The site posed a problem of mixed chemistry: a largely helical surface where leucine, tryptophan and histidine lay among acidic and basic side chains, so that covering the nonpolar groups also meant accommodating the charges. The target was a CsbD-like domain-containing protein from Thiotrichaceae, possibly a single domain of it.

Target sequence: MDTNYLSANWHQVKGKVREQFGKLTDDDLLEIGGKVEVLVGKLQERYDLSLEEAEAAVTGLKIDAEGMKLETNL

Starting antibody Fv: VH: QVQLVQSGAEVKKPGASVKVSCKASGYKFTTHYMNWVRQAPGQGLEWMGEINPKNGDAYYDEKFQGRVTMTRDTSISTAYMELSRLRSDDTAVYYCARDSSGDFLSFDYWGQGTTVTVSS VL: DIQMTQSPSFLSASVGDRVTITCRASQSIRKDLAWYQQKPEKAPKRLIYKADTLDSGVPSRFSGSGSGTEFTLTISSLQPEDFATYYCQQGRGNTITFGQGTKLEIK

Folding the sequences together gives this model.
Amino acid sequence: MDTNYLSANWHQVKGKVREQFGKLTDDDLLEIGGKVEVLVGKLQERYDLSLEEAEAAVTGLKIDAEGMKLETNL
Amino acid sequence: QVQLVQSGAEVKKPGASVKVSCKASGYKFTTHYMNWVRQAPGQGLEWMGEINPKNGDAYYDEKFQGRVTMTRDTSISTAYMELSRLRSDDTAVYYCARDSSGDFLSFDYWGQGTTVTVSS
Amino acid sequence: DIQMTQSPSFLSASVGDRVTITCRASQSIRKDLAWYQQKPEKAPKRLIYKADTLDSGVPSRFSGSGSGTEFTLTISSLQPEDFATYYCQQGRGNTITFGQGTKLEIK
Repeated sequence: MDTNYLSANWHQVKGKVREQFGKLTDDDLLEIGGKVEVLVGKLQERYDLSLEEAEAAVTGLKIDAEGMKLETNL
Repeated sequence: QVQLVQSGAEVKKPGASVKVSCKASGYKFTTHYMNWVRQAPGQGLEWMGEINPKNGDAYYDEKFQGRVTMTRDTSISTAYMELSRLRSDDTAVYYCARDSSGDFLSFDYWGQGTTVTVSS
Repeated sequence: DIQMTQSPSFLSASVGDRVTITCRASQSIRKDLAWYQQKPEKAPKRLIYKADTLDSGVPSRFSGSGSGTEFTLTISSLQPEDFATYYCQQGRGNTITFGQGTKLEIK
């Protein structure tokens, strides 16, 4: 997923990010606020991931043709 | 014991502005988005927008873009909605509503509502 | 925006009746739908979220079903305290939208 897409569409996708990454807290979502670097850092922390692994999880996010479903390999 | 307590009723003239407050208690104010929803007399519910109380970012429904401003003061756990250039069809009850824990898809707690009447 | 259309707009029924209210979305919202009850002079109260999950404290006579574009709220045995207006609400789109409401009156 393009980093600009996440920030530009955060309102739309934030609930699905929370749902897809169940270890993220509600507080984490408010801190992330659409900033991809903060999301990556939170994924590293919550999932005990390397930087490369967390970045791959974020870039693997997709929105399907009928709505805003994020898909990831986590 | 989550509570959202709103400011009192307002009577305004066309062209004025109104600022409604919503004080939150019973949870950490910065962990949930705050939303504003209004309801004209005898009508349905209309979402106006949301604010991230942790960073202050707001997102507005297009119908209100340019007239609405949502802010907050984290030191007193209070969200604000200001609507400018009021007209008679802005007469409504204005609610604050908290995003649902865990999914942000619906509203689990609502304020009691603030009646705003716009008349000449 | 995702348009939400409720039917019927008005419903009159007797205590003990089974009542069904329908909500249709203009495009798929999967299960991202909630139902609210609103009594006169009160804020809405959420009954159901995620299309079919009851909120805590909501009587079991209330149920929700549906996915995609068509959803129903059912009251299996209507009680006098169920006199209210009911709204559906989608949470999937860029904006939050509500159905226009169904006013339920007890005969």

Binder residues are marked HC (heavy chain) or LC (light chain) and numbered sequentially along each chain; unmarked residues are the target's. All structures and binding outcomes were computed, and none was measured. The starting design was the first running best.

Trial 1 assessed histidine in place of HC Ser101 and glutamine in place of HC Gly102; the binder was predicted to underperform the running best. Both CDR-H3 residues had lain beside Asp26, the glycine hydrogen-bonding to it through its backbone. The variant could not be placed reliably, perhaps because larger side chains crowded that approach.

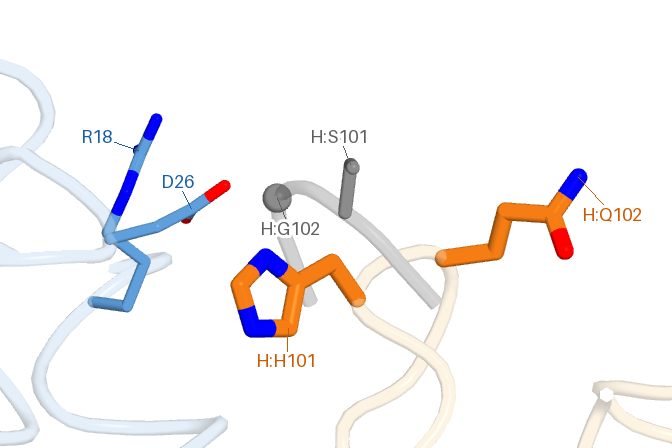
HC His101 and HC Gln102 near Arg18 and Asp26, with old side chains gray, new ones orange and target residues blue. Throughout, dashed lines are the polar contacts of just the one model drawn; the text goes by what most predictions agree on, which may be fewer bonds.

Carrying serine in place of both HC Thr31 and LC Arg92, and aspartate in place of LC Asn94, the trial 2 design was predicted to bind more strongly and became the running best. HC Ser31 hydrogen-bonded to Asp27, where threonine had only packed, and HC Lys28 gained a salt bridge there. LC Ser92 removed a positive charge beside Lys16, plausibly easing repulsion, although LC Asp94 lost a backbone hydrogen bond to His11.

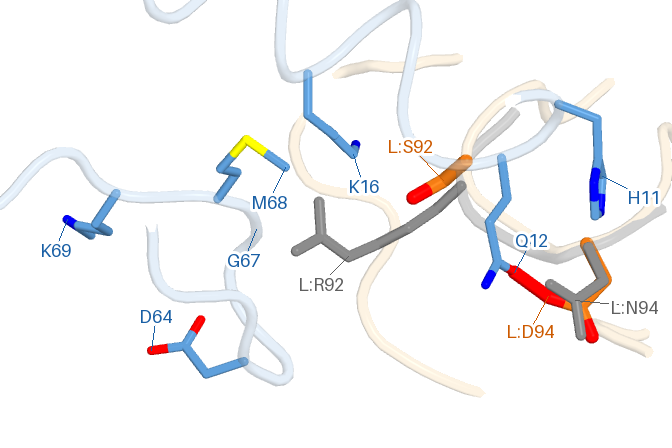
LC Ser92 and LC Asp94 with His11, Gln12 and Lys16.

Judged against the running best in trial 3, valine in place of HC Thr30, asparagine in place of HC Tyr59 and histidine in place of HC Phe104 conferred greatly diminished predicted binding. The tyrosine had packed against and hydrogen-bonded to His11, while the phenylalanine had covered Lys14, Asp26, Leu29 and Leu30. No dependable complex emerged; smaller, more polar replacements probably served these surfaces poorly.

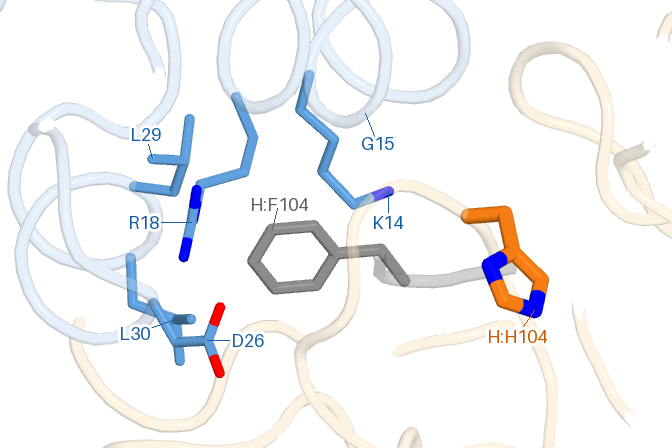
HC His104 laid onto the earlier pose, with Lys14, Leu29 and Leu30.

In the trial 4 variant, with histidine in place of HC Lys28, valine in place of HC Asn55, arginine in place of HC Gly102 and tryptophan in place of LC Asp32, the modelled interaction was severely weakened. Its geometry was uncertain, but the substitutions removed charges that had paired HC Lys28 with Asp27 and LC Asp32 with Lys16.

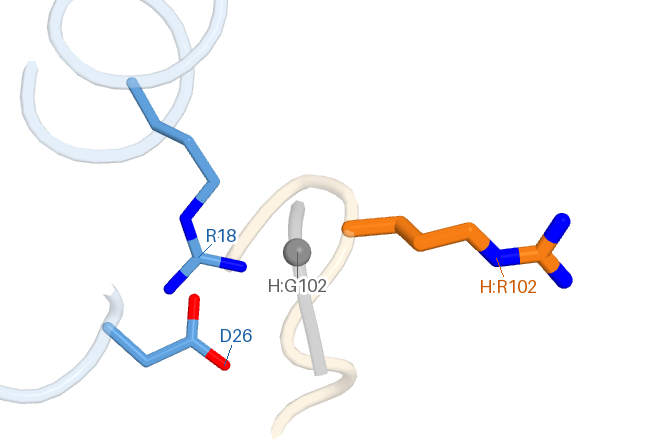
HC Arg102 with Arg18 and Asp26.

Predicted affinity in trial 5, following tyrosine in place of both HC His32 and HC Phe104, tryptophan in place of LC Arg30 and aspartate in place of LC Ser92, turned out much lower. Removing the arginine's charge from beside Lys16 did not secure a reliable pose. One possible cost was a hydroxyl added to the ring that had rested on Leu29 and Leu30.

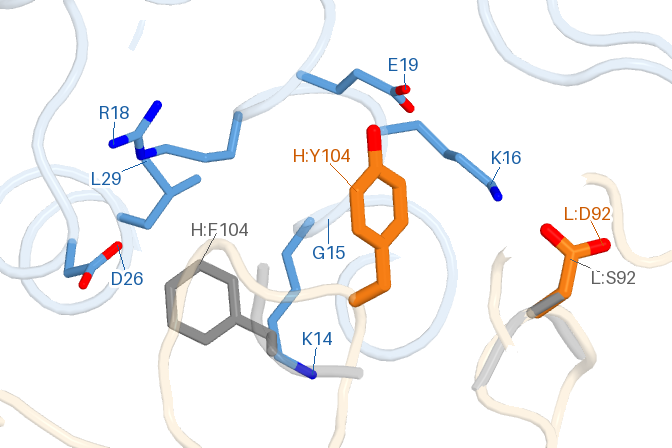
HC Tyr104 and LC Asp92 laid onto the earlier pose, with Lys14, Lys16 and Leu29.

Where trial 6 put leucine in place of HC Tyr59, lysine in place of HC Gly102 and glutamine in place of LC Gly93, computed affinity fell steeply. His11 lost an aromatic partner, and glycines beside Asp26 and Gln12 acquired long side chains. Either might have mattered, but the new contacts were unresolved.

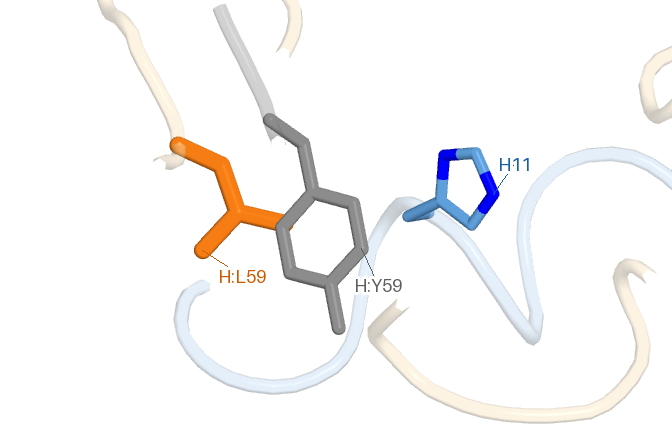
HC Leu59 with His11.

Trial 7 assessed leucine in place of HC Tyr59 with tyrosine in place of LC Asp94; the binder was predicted to fall far short of the running best and had no trustworthy pose. With both glycines intact, suspicion fell on the missing ring at His11, although the bulky LC tyrosine could also have crowded His11 and Gln12.

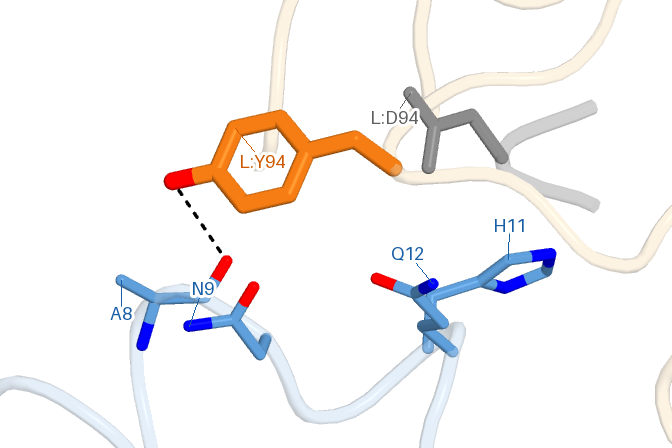
LC Tyr94 with Asn9, His11 and Gln12.

Carrying arginine in place of HC Ser101, LC Asp32 and LC Ser92, the trial 8 design was expected to be a much weaker binder. Its placement was uncertain, but repulsion was a plausible cause: Lys16 lost its acidic partner, and both LC positions near it turned positive.

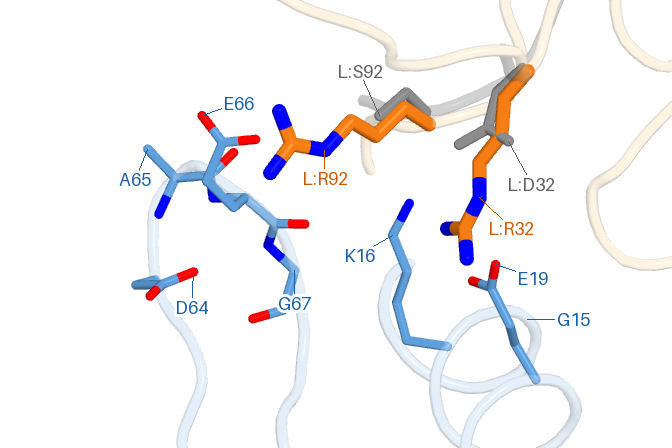
LC Arg32 and LC Arg92 laid onto the earlier pose, with Lys16 and Glu19.

Judged against the running best in trial 9, glutamine in place of HC Tyr33, leucine in place of HC Asn52, tyrosine in place of HC Lys54 and tryptophan in place of HC Asn55 conferred far poorer predicted binding. The original residues had surrounded Leu30, supplying hydrogen bonds to its backbone and to Trp10, plus a salt bridge to Asp27. Dismantling that arrangement probably explained the lack of a convincing complex.

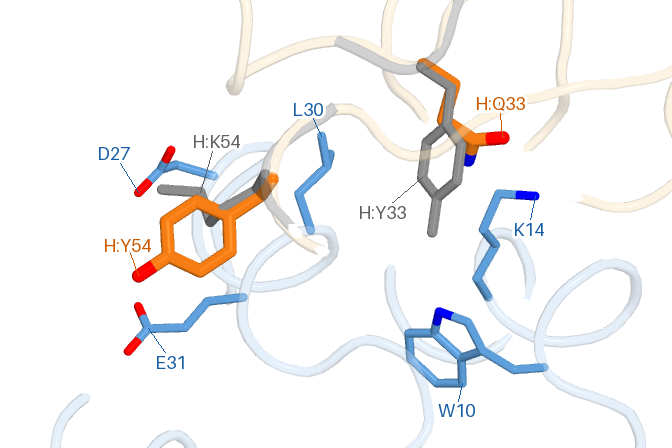
HC Tyr54 and HC Gln33 laid onto the earlier pose, with Trp10, Asp27 and Leu30.

In the trial 10 variant, with asparagine in place of HC His32, leucine in place of HC Lys54 and tyrosine in place of HC Phe104, the computed interaction was greatly weakened and its geometry unclear. Leucine could not replace the lysine's salt bridge to Asp27, and tyrosine again brought a hydroxyl to a partly nonpolar patch.

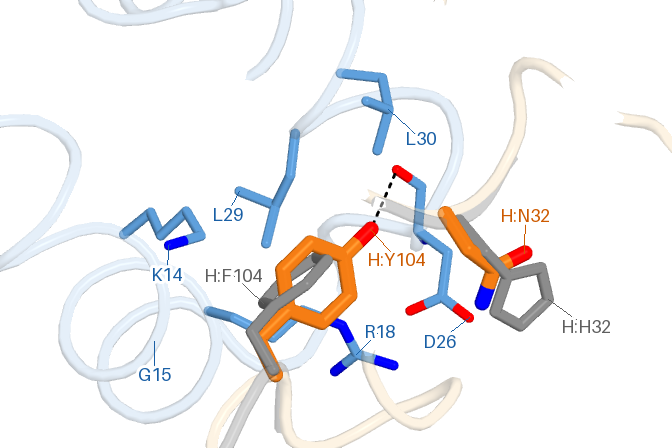
HC Tyr104 and HC Asn32 with Asp26, Leu29 and Leu30.

Predicted affinity in trial 11, following isoleucine in place of HC Tyr59 and methionine in place of LC Ser92, turned out lower. Isoleucine made no consistent contact, methionine only grazed Gln12, and the binder shifted. HC Tyr33 and HC Glu50 gained contacts with His11, and HC Asp57 paired with Lys35. These apparently did not repay the lost hydrogen bond to Trp10 or the lost packing and salt bridge at Lys14.

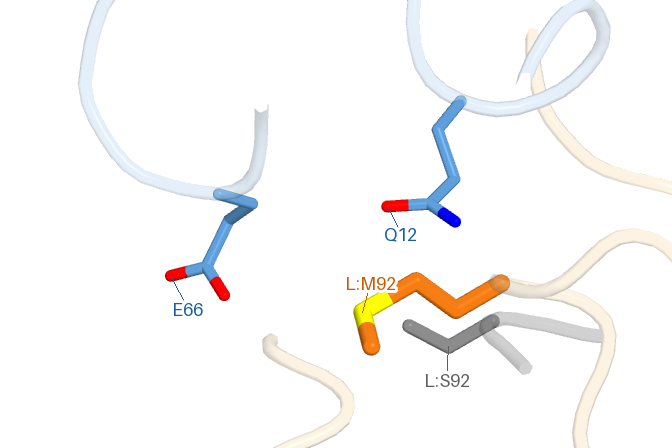
LC Met92 with Gln12 and Glu66, the old binder laid onto the new pose.

Where trial 12 put lysine in place of HC Thr30, valine in place of both HC His32 and HC Asn52, and serine in place of HC Glu50, modelled affinity dropped sharply. No reliable structure resulted, but serine could not form the glutamate's salt bridge to Lys14, nor valine the asparagine's hydrogen bond to the Leu30 backbone.

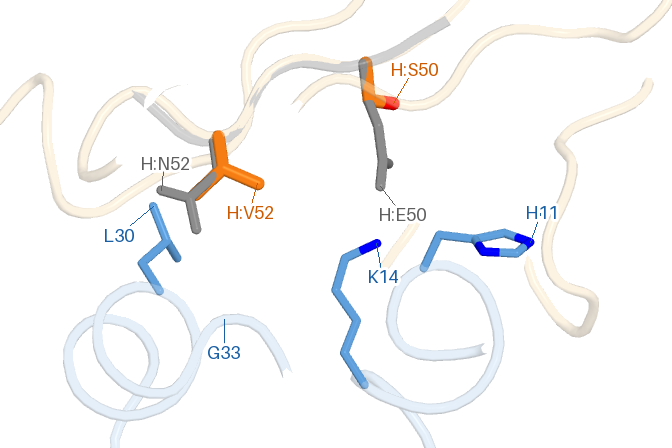
HC Val52 and HC Ser50 laid onto the earlier pose, with His11, Lys14 and Leu30.

Trial 13 assessed arginine in place of HC Pro53, asparagine in place of HC Asp57, histidine in place of HC Ser101 and tryptophan in place of LC Ser92; the binder was predicted to underperform badly. The proline had rested against Leu30, while the others made only glancing contacts. With no dependable new pose, the contacts did not explain so large a loss.

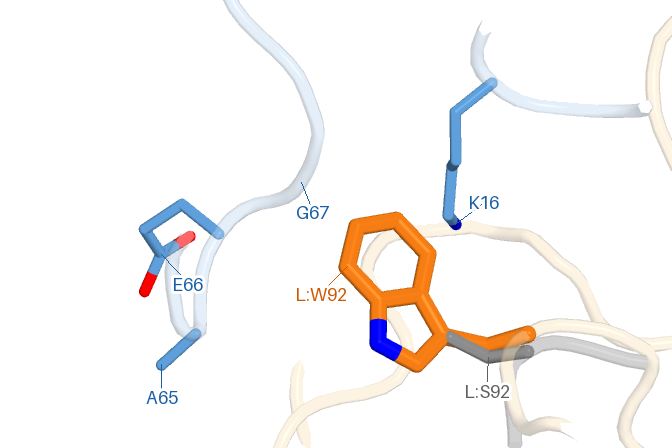
LC Trp92 laid onto the earlier pose, with Lys16 and Glu66.

Carrying histidine in place of HC Asp57, phenylalanine in place of HC Tyr59 and alanine in place of HC Gly102, the trial 14 design was predicted to bind far more weakly, in no settled orientation. It lost a negative charge near Lys35 and a hydroxyl near His11, and gained a methyl near Asp26; their effects could not be separated.

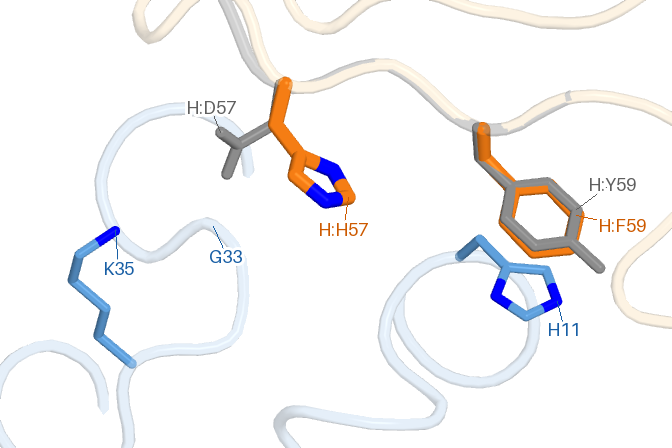
HC His57 and HC Phe59 laid onto the earlier pose, with His11, Gly33 and Lys35.

Judged against the running best in trial 15, isoleucine in place of HC Thr30, aspartate in place of HC Tyr33, serine in place of HC Glu50 and arginine in place of HC Tyr59 conferred greatly reduced computed binding. Trp10, His11 and Lys14 lost established partners together, probably the reason no credible complex appeared.

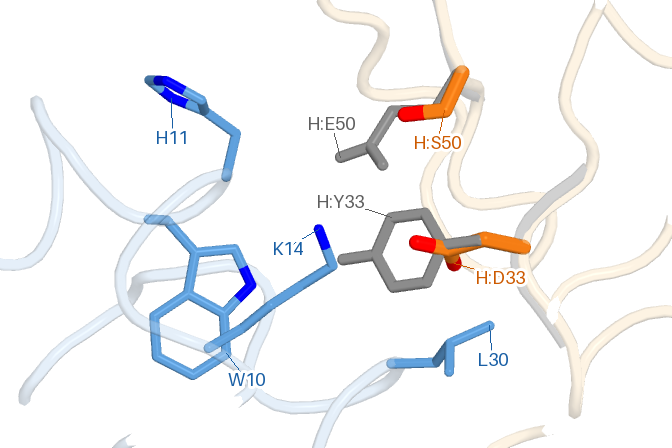
HC Asp33 and HC Ser50 laid onto the earlier pose, with Trp10, His11 and Lys14.

In the trial 16 variant, with leucine in place of HC Asn55, the predicted interaction was strengthened, making this the running best. This CDR-H2 position still only brushed Leu30, Gly33 and Lys35, but now also reached Glu31 and Ile32, while HC Pro53 stopped packing against Leu30. The gain belonged to leucine alone, perhaps through a better fit at the rim, though such light contacts explained little.

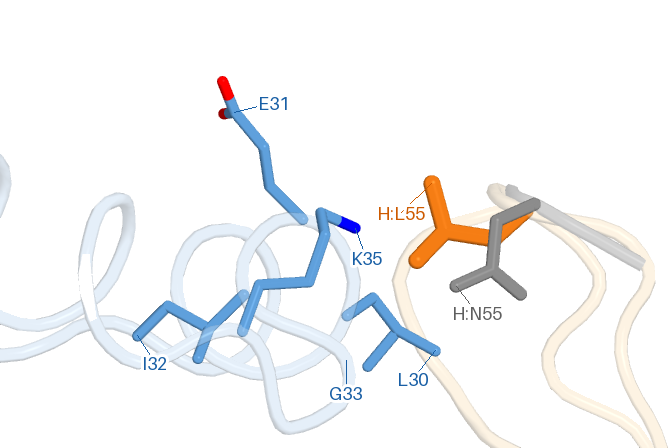
HC Leu55 with Leu30, Glu31, Ile32, Gly33 and Lys35.

Computed affinity in trial 17, following arginine in place of HC Lys54 and methionine in place of HC Phe104, turned out higher, and both were kept. Arginine still lay against Leu30 and Glu31 but formed its salt bridge with Glu31 instead of Asp27, against which HC Lys28 now packed. Methionine retained Lys14, Arg18 and Leu29 while releasing Asp26 and Leu30, suggesting that a flexible nonpolar chain could serve without a ring.

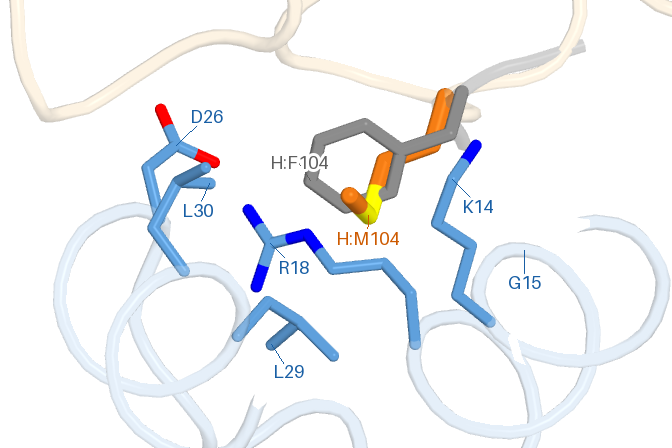
HC Met104 with Lys14, Arg18 and Leu29.

Where trial 18 put methionine in place of HC Leu105, serine in place of LC Arg30, threonine in place of LC Asp94 and tryptophan in place of LC Ile96, predicted affinity climbed, and all were kept. LC Trp96 packed against and hydrogen-bonded to His11, where isoleucine had made no lasting contact. HC Trp47 and HC Glu50 also closed on His11, although HC Tyr59 lost its hydrogen bond there. LC Thr94 kept a backbone hydrogen bond to His11 but not Gln12, both of which the aspartate had by then engaged. HC Met105 settled against Gly15. LC Ser30 gave up a salt bridge to Glu19, but removed a like charge near Lys16 and hydrogen-bonded to the Glu66 backbone. No substitution could be credited alone.

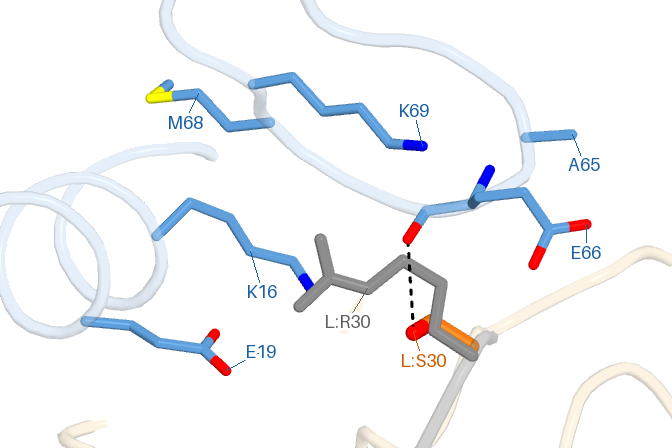
LC Ser30 with Lys16, Glu19 and Glu66.

The overall best combined trials 2, 16, 17 and 18 and was predicted to bind far better than the start: VH: QVQLVQSGAEVKKPGASVKVSCKASGYKFTSHYMNWVRQAPGQGLEWMGEINPRLGDAYYDEKFQGRVTMTRDTSISTAYMELSRLRSDDTAVYYCARDSSGDMMSFDYWGQGTTVTVSS VL: DIQMTQSPSFLSASVGDRVTITCRASQSISKDLAWYQQKPEKAPKRLIYKADTLDSGVPSRFSGSGSGTEFTLTISSLQPEDFATYYCQQGSGTTWTFGQGTKLEIK

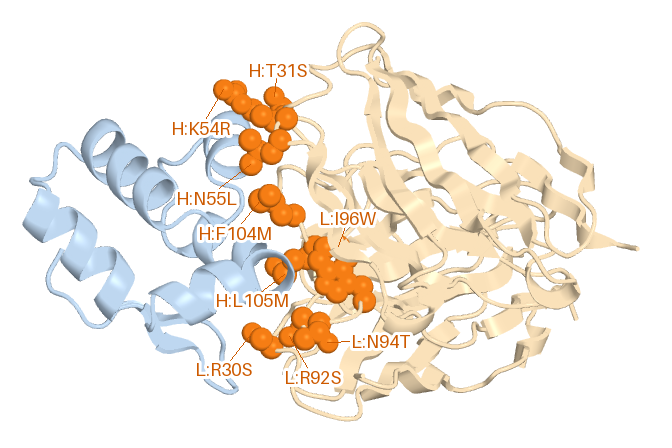
The final complex, with the target pale blue, the binder pale orange and side chains differing from the start as orange spheres.

The predictions favored aromatic side chains around His11 (HC Trp47, HC Tyr59 and LC Trp96), HC Tyr33 spanning Trp10, Lys14 and Leu30, and the amide of HC Asn52 at the Leu30 backbone. They favored nonpolar chains at HC positions 55, 104 and 105, and small hydroxyl-bearing ones at HC position 31 and LC positions 30, 92 and 94. Preferred charges were complementary: HC Lys28 with Asp27, HC Arg54 with Glu31, HC Glu50 with Lys14, LC Asp32 with Lys16 and LC Lys50 with Glu19. Although drawn from combined substitutions, the predictions argued against adding positive charge near Lys16, enlarging HC Gly102, putting polar rings at HC position 104, or replacing HC Tyr33, HC Glu50 or HC Tyr59.